User: The target is the protocatechuate 3,4-dioxygenase alpha chain from Gammaproteobacteria.

Target sequence: MILRDALIESWQADAAGLYPSPNERRGKADPNVTGWARILADFDTGDWVLKTIKPGAVTLPQGGVMAPHIALWIVARGINIGLQTRIYFEDEAEANADCPVLARIEHKPRVQTLLAKKESAGQYRFNIVLQGDDETVFFDM

Starting minibinder: QDFIDEILEYGIAFFAPIAIHKLKRKYGRKFRPEFEELERIEDAREYTEFADELLEKILAEYLRERQ

Co-folded model of the target and the binder:
């Protein structure tokens, strides 16, 4: 399935794992990090680019630590409702193994669909796949 | 409802800009002007602040509904 006119919104913590939100109670996030972005994918190629910093792991109030991740919300022509997923990072294997959100994924091999592949220092690739054996994991709405 | 309980447990900051989209189905009519304004905001700081405020209003309404 080809995404037409895809809109992607992203949300992330700063490098220390603090959200740049007025409601962040755990500490004050880096004032140079905004955390939110809205991206239009290229209509012809479906390519999109997020220029940001790598988020830190996020400590949960009830205990546990979410591995470094970027939350995504995706809408496009041809999908009836928005899709929610997360970018995790393949080079954070130890943190990913302890992440309570990834632990909820019933089919463990599918965790790999959420791992951005490191191509070089500061550069990751993440593909959103809507159908097939490599379909990206989407979380319930 | 279960999602709103997660917001209350973990905090608005963890979810706010994304959570608003999940809540639009139930609260979009009641907060229609607010959701429409949010969609027009392009600045990241303004978006985040507006989304946090809207989420606070929705949470207050949720708690009032449970009386």
């Amino acid at each position: 399935m080809i995404l037409r006119d895809a809109l992607i919104e992203s949300w992330q913590a700063d490098a220390a794992g603090l959200y740049p939100s007025p409601n962040e109670r755990r500490g004050k996030a880096d004032p140079n990090v905004t955390g939110w972005a809205r991206i239009l994918a290229d209509f012809d190629t479906g390519d999109w680019v997020l220029k940001t910093i790598k988020p830190g792991a996020v400590t949960l109030p009830q205990g546990g630590v979410m591995a470094p991740h970027i939350a995504l919300w995706i809408v496009a022509r041809g999908i009836n409702i928005g899709l929610q997923t997360r970018i995790y990072f393949e080079d954070e294997a130890e943190a990913n193994a302890d992440c309570p959100v990834l632990a909820r994924i019933e089919h463990k091999p599918r965790v790999q669909t959420l791992l951005a592949k490191k191509e070089s220092a500061g550069q990751y690739r993440f593909n959103i796949v809507l159908q097939g054996d490599d379909e990206t994991v989407f979380f319930d709405m | 409802q279960d999602f709103i309980d997660e917001i209350l447990e973990y905090g608005i900051a963890f979810f706010a800009p994304i959570a608003i989209h999940k809540l639009k189905r139930k609260y979009g009519r009641k907060f229609r002007p607010e959701f429409e304004e949010l969609e027009r905001i392009e600045d990241a700081r303004e978006y985040t602040e507006f989304a946090d405020e809207l989420l606070e209003k929705i949470l207050a309404e949720y708690l009032r509904e449970r009386q």

Expert: All structures and outcomes here are predicted, not measured.

User: Round 1 makes the binder replacements D2S, F15Y and K22V. What happens?

Expert: D2 has no stable contact, F15 grazes target W11, and K22 hydrogen-bonds to target Q84 and the D140 backbone while touching M141. Predicted affinity increases, and this becomes the parent sequence. V22 rests against target W73 and M141, while S2 and Y15 make little or no contact. A nonpolar side chain may suit that patch, though its effect is not isolated.

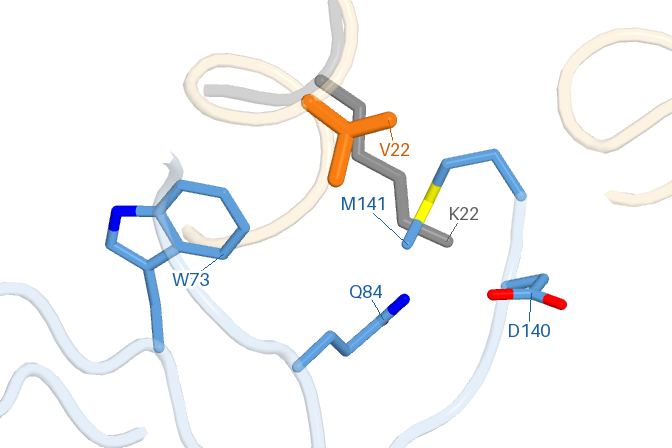
K22V beside target W73, Q84 and M141, with the old side chain gray, the new one orange and target residues blue. The close-ups each come from a single predicted structure, whose polar contacts are dashed; the description keeps to bonds found in a majority of the models.

User: What about A13E, R45A and E56I in round 2?

Expert: A13 touches target N23 and E24, its backbone bonding to W11. R45 brushes target P31, and E56 hydrogen-bonds to target N23. The set is predicted to be deleterious. E13 puts a negative charge near target E24, and I56 loses the hydrogen bond; either could be costly.

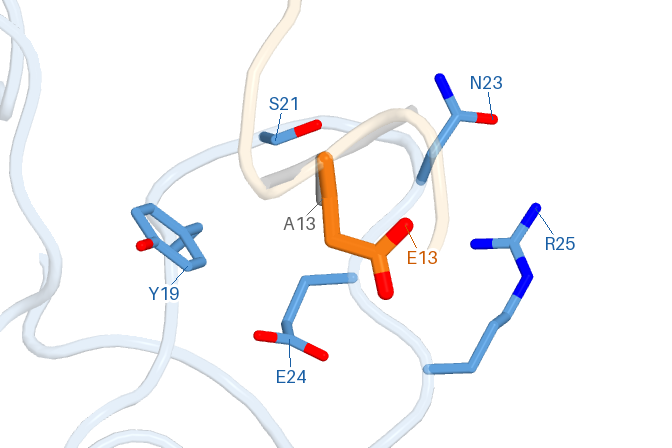
A13E with target Y19, N23 and E24.

User: Round 3 tries H21D, L38D, E42R and E56Y.

Expert: H21 hydrogen-bonds to target E9 and touches W73, L38 has no stable contact, E42 grazes target W36 and R38, and E56 bonds to target N23. Predicted affinity decreases sharply. No reliable complex emerges, so repulsion of D21 by target E9, or of R42 by target R38, is only conjecture.

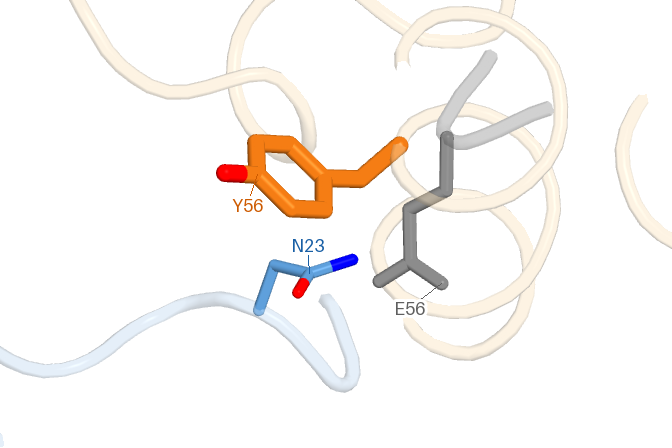
E56Y overlaid on the earlier pose, beside target N23.

User: And round 4, with E6Y, F14I, I18H and D52Y?

Expert: E6 forms a salt bridge with target R104, and loop residue F14 covers a patch including target Y19, L60 and M66. I18 lies against target W11 and W73, and D52 hydrogen-bonds to target S21 and N23. Predicted affinity decreases. The salt bridge and the bond from position 52 to target N23 disappear, I14 covers less, and the more polar H18 leaves target W11. Several changes may share the blame.

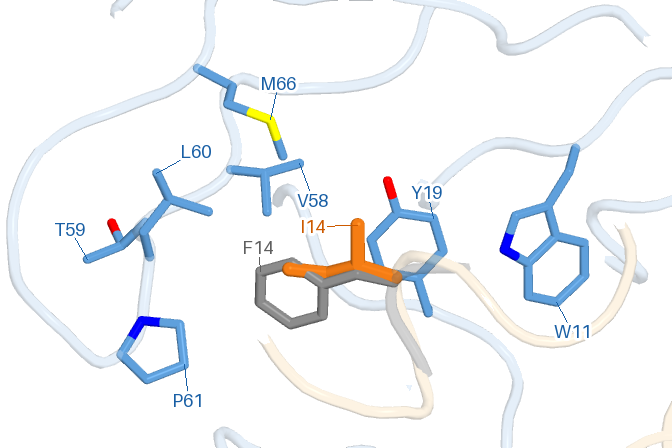
F14I among target W11, Y19, V58 and M66.

User: How do P17G, E42D and D52I fare in round 5?

Expert: P17, in helix 2, sits against target W11 and W36. E42 skims target R38, and D52 bonds to target S21 and N23. Together they are predicted to be strongly deleterious. D42 gains a salt bridge with target R38, but G17 hardly reaches the tryptophans and I52 loses the hydrogen bonds, which probably outweighs the gain.

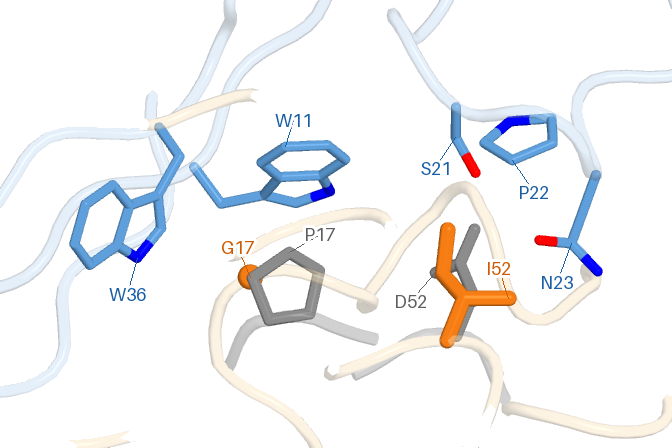
D52I and P17G with target W11, S21, N23 and W36.

User: Round 6 combines F14G, P17M, I41E and Y47V.

Expert: F14 covers the target Y19 patch, and P17 meets target W11 and W36. The I41 backbone bonds to target R38, while Y47 touches target W36 and bonds to target E9. There is a large decrease in predicted affinity, with no trustworthy pose. Disturbed packing around the tryptophans is one possible cause.

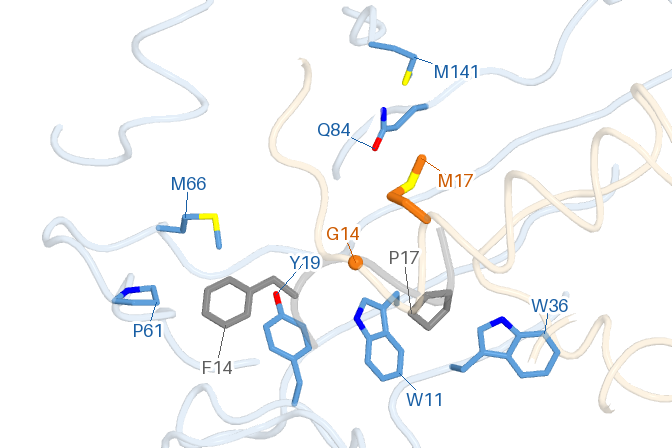
F14G and P17M overlaid on the earlier pose, near target W11, Y19, W36 and M66.

User: What do I12P, A44V, T48V and D52S do in round 7?

Expert: I12 touches target N23. Along helix 3, A44 meets target T34 and W36, T48 meets target W11 and W36, and D52 bonds to target S21 and N23. The combination is predicted to be beneficial and becomes the parent sequence. P12 and V44 keep the same partners, V48 adds target S21, and S52 bonds to target N23 through its backbone. The valines may fit the tryptophans more snugly, and proline may steady the loop.

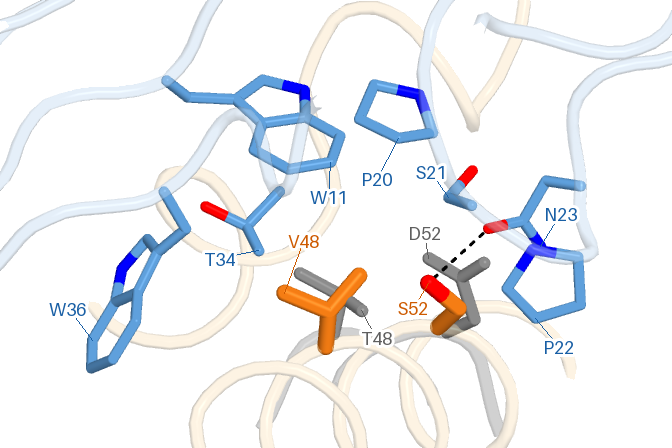
T48V and D52S with target W11, S21, N23 and W36.

User: Round 8 restores aspartate with S52D.

Expert: S52 touches target P22 alongside its backbone bond to N23. The replacement is predicted to be neutral, so serine stays. D52 bonds to target S21 instead, apparently an even trade. This suggests that the preceding gain comes from the other replacements.

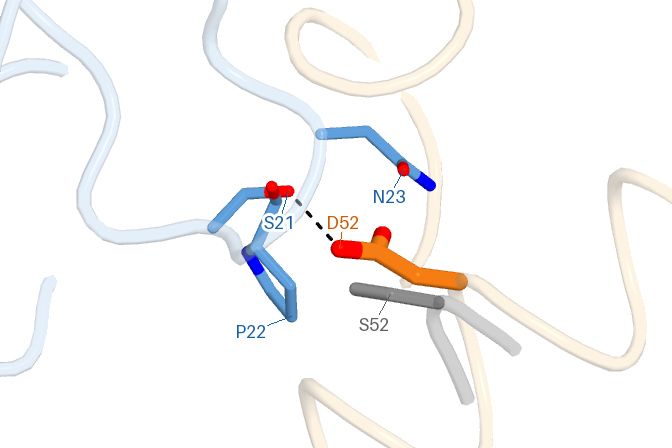
S52D beside target S21, P22 and N23.

User: What follows from E6K, A13V and R45K in round 9?

Expert: E6 pairs with target R104, A13 lies against target N23 and E24, and R45 bonds to the target P31 backbone and touches T34. Predicted affinity decreases steeply. K6 loses the salt bridge and K45 has no stable partner, which may explain it. V13 keeps its contacts and adds target Y19, but might crowd the loop, as binder P12 leaves target N23.

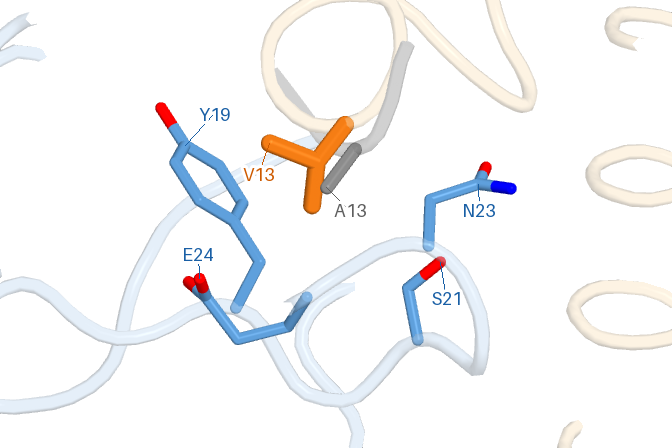
A13V with target Y19, N23 and E24.

User: Round 10 is F3Y alone.

Expert: F3, in helix 1, rests on target Q84 and M141. Predicted affinity is essentially unchanged, and the parent sequence stays. Y3 retains target M141 but not Q84, so an aromatic ring against the methionine may be enough.

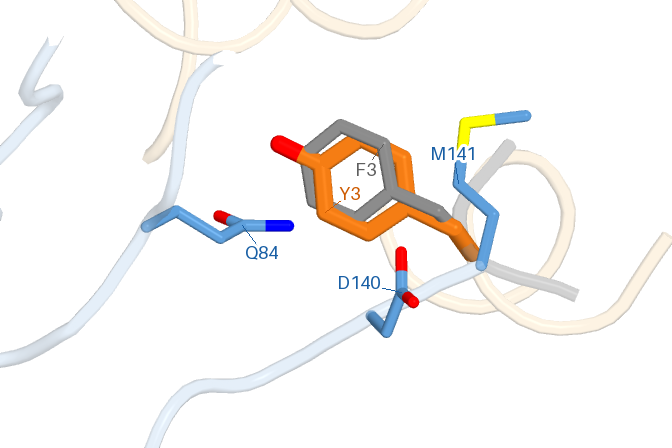
F3Y beside target Q84, D140 and M141.

User: And Y47F in round 11?

Expert: Y47, in helix 3, leans on target W36. Removing its hydroxyl is predicted to be deleterious. F47 touches the same tryptophan, so the contacts do not explain the result. The tyrosine bonds to target E9 in earlier designs, hinting at a polar role, but that bond is not seen in this parent sequence.

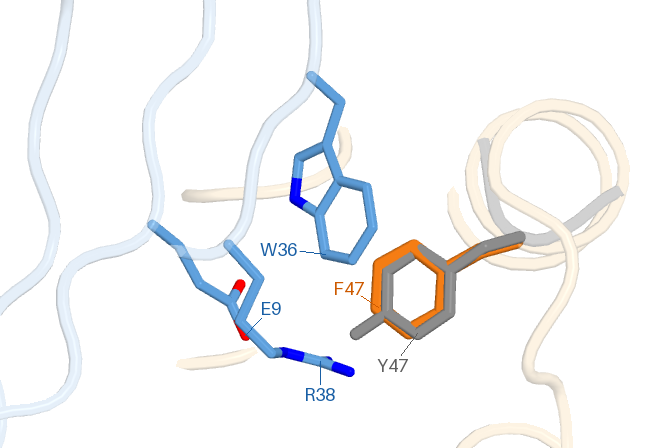
Y47F with target E9, W36 and R38.

User: Round 12 brings Y10W, F14M and P17Q.

Expert: Y10 touches target L60 and hydrogen-bonds to R104, F14 covers the target Y19 patch, and P17 meets target W11 and W36. These replacements are predicted to be highly deleterious. The binder cannot be placed reliably; losing the tyrosine hydroxyl or putting a polar glutamine against the tryptophans might contribute.

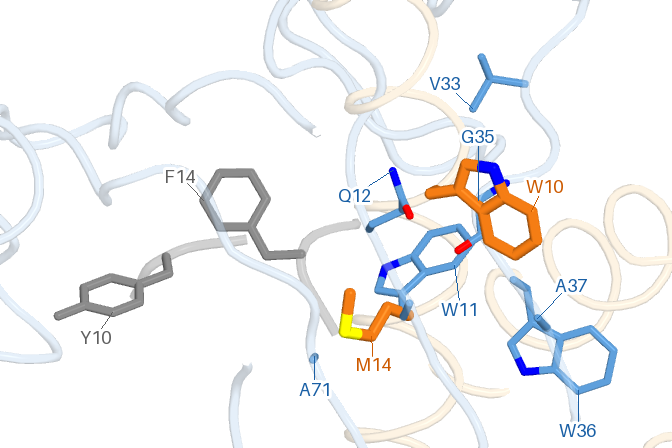
F14M and Y10W overlaid on the earlier pose, with target W11, V33 and W36.

User: What does F3S do in round 13?

Expert: F3 contacts target Q84 and M141. Here predicted affinity decreases, although S3 still touches target M141 and bonds to its backbone. Since tyrosine is tolerated, a large ring seems more useful than this hydrogen bond.

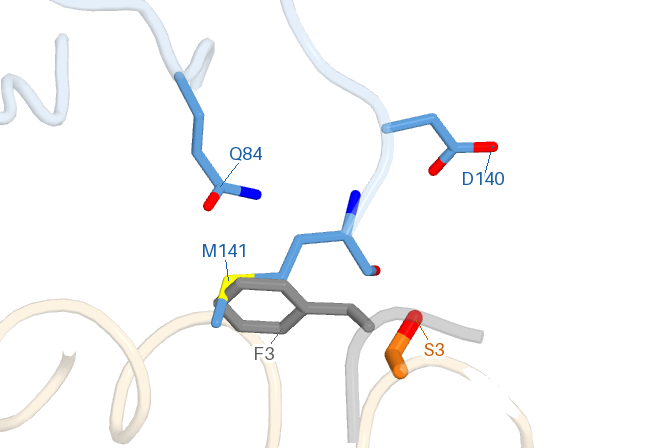
F3S beside target Q84, D140 and M141.

User: Round 14 changes the binder by E9A, Y10K and Y47I.

Expert: Binder E9 bonds through its backbone to target Q62, Y10 engages target L60 and R104, and Y47 touches target W36. The result is predicted to be deleterious. A9 only grazes target P61, and K10 brings a positive charge near target R104, probably repelling it. I47 keeps its contact but, like phenylalanine, lacks the hydroxyl.

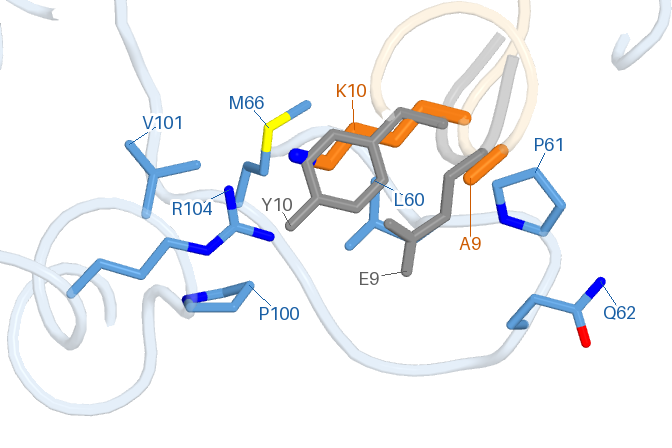
Y10K and E9A with target L60, Q62 and R104.

User: How about F14D, I18D and E56D in round 15?

Expert: F14 covers the target Y19 patch, I18 contacts target E9, W11, W73 and Q84, and E56 bonds to target N23. Predicted affinity decreases greatly. D14 gains a salt bridge with target R26, and D56 keeps its bond. D18 bonds to target W36 but leaves W11 and sits near target E9. Like charges meeting on an aromatic surface are a plausible cause.

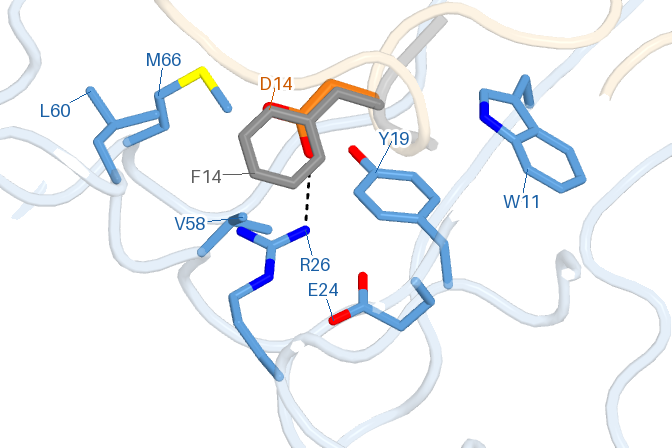
F14D among target Y19, R26 and M66.

User: Round 16 is F14P alone.

Expert: F14 spreads over target Y19, R26, V58, L60, P61 and M66. Proline is predicted to be beneficial, giving a new parent sequence. P14 keeps only target Y19 and M66, but binder Y10 gains target M66 and P100, and binder E9 forms a salt bridge with target R104. Proline may fix the loop's shape and let helix 1 settle against the target, so lost bulk alone is unlikely to explain earlier results at position 14.

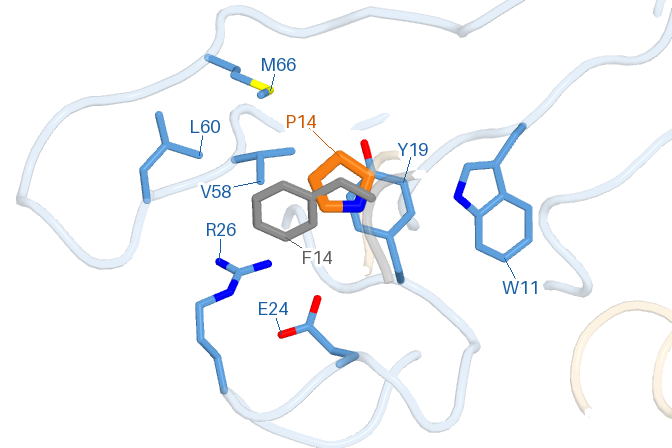
F14P among target Y19, R26, L60 and M66.

User: And A13I, Y15L and V22W in round 17?

Expert: A13 bonds through its backbone to target W11 and touches Y19, N23 and E24. Y15 meets target M66, and V22 meets target W73 and M141. The set is predicted to be strongly deleterious. I13 retains only target Y19, with the W11 bond passing to binder P14. L15 leaves target M66, and W22 trades target W73 for Q84. The larger residues at 13 and 22 may fit poorly.

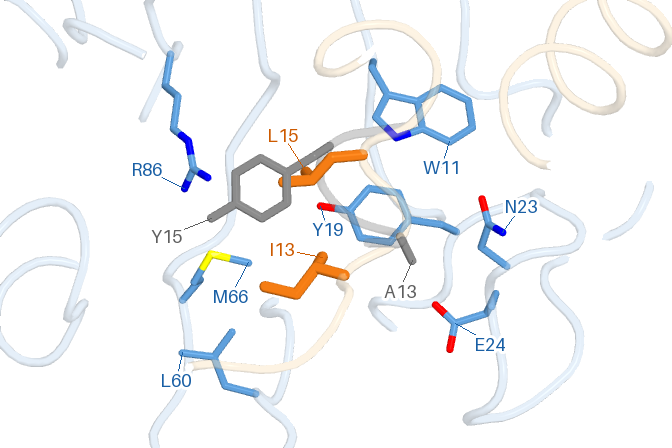
A13I and Y15L with target W11, Y19, N23 and M66.

User: Which design is best overall?

Expert: The round 16 design, whose predicted affinity is far above the starting binder's. It carries D2S, I12P, F14P, F15Y, K22V, A44V, T48V and D52S.

Its sequence: QSFIDEILEYGPAPYAPIAIHVLKRKYGRKFRPEFEELERIEDVREYVEFASELLEKILAEYLRERQ

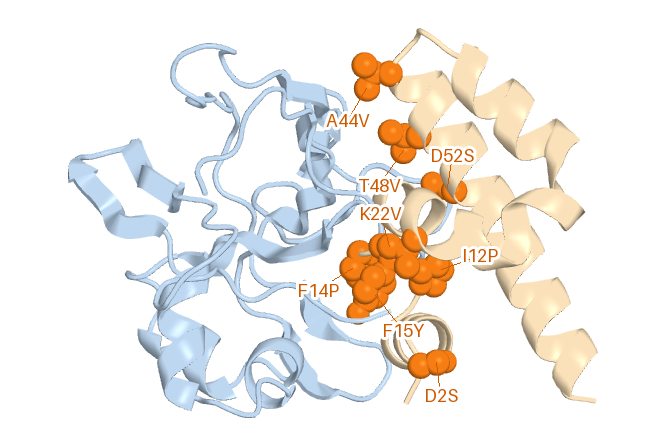
The final complex, with the target pale blue, the binder pale orange and side chains that differ from the start as orange spheres.

User: What does this target want from a binder?

Expert: The predictions favor compact nonpolar residues against target W11, W36 and W73, supplied by binder P17, I18, V22, V44 and V48. In the binder loop, they favor a small A13 and a rigid P14. Polar contacts surround this core: binder E6, E9 and Y10 with target R104, binder H21 with target E9, binder R45 with the target P31 backbone, and binder S52 and E56 with the target loop around N23.

Single replacements give the clearest evidence, supporting an aromatic ring at binder position 3, proline at 14, tyrosine at 47, and serine or aspartate at 52. Grouped replacements argue more tentatively against positive charges near target R104, negative charges near target E9 or E24, bulk at binder position 13, and replacing binder P17.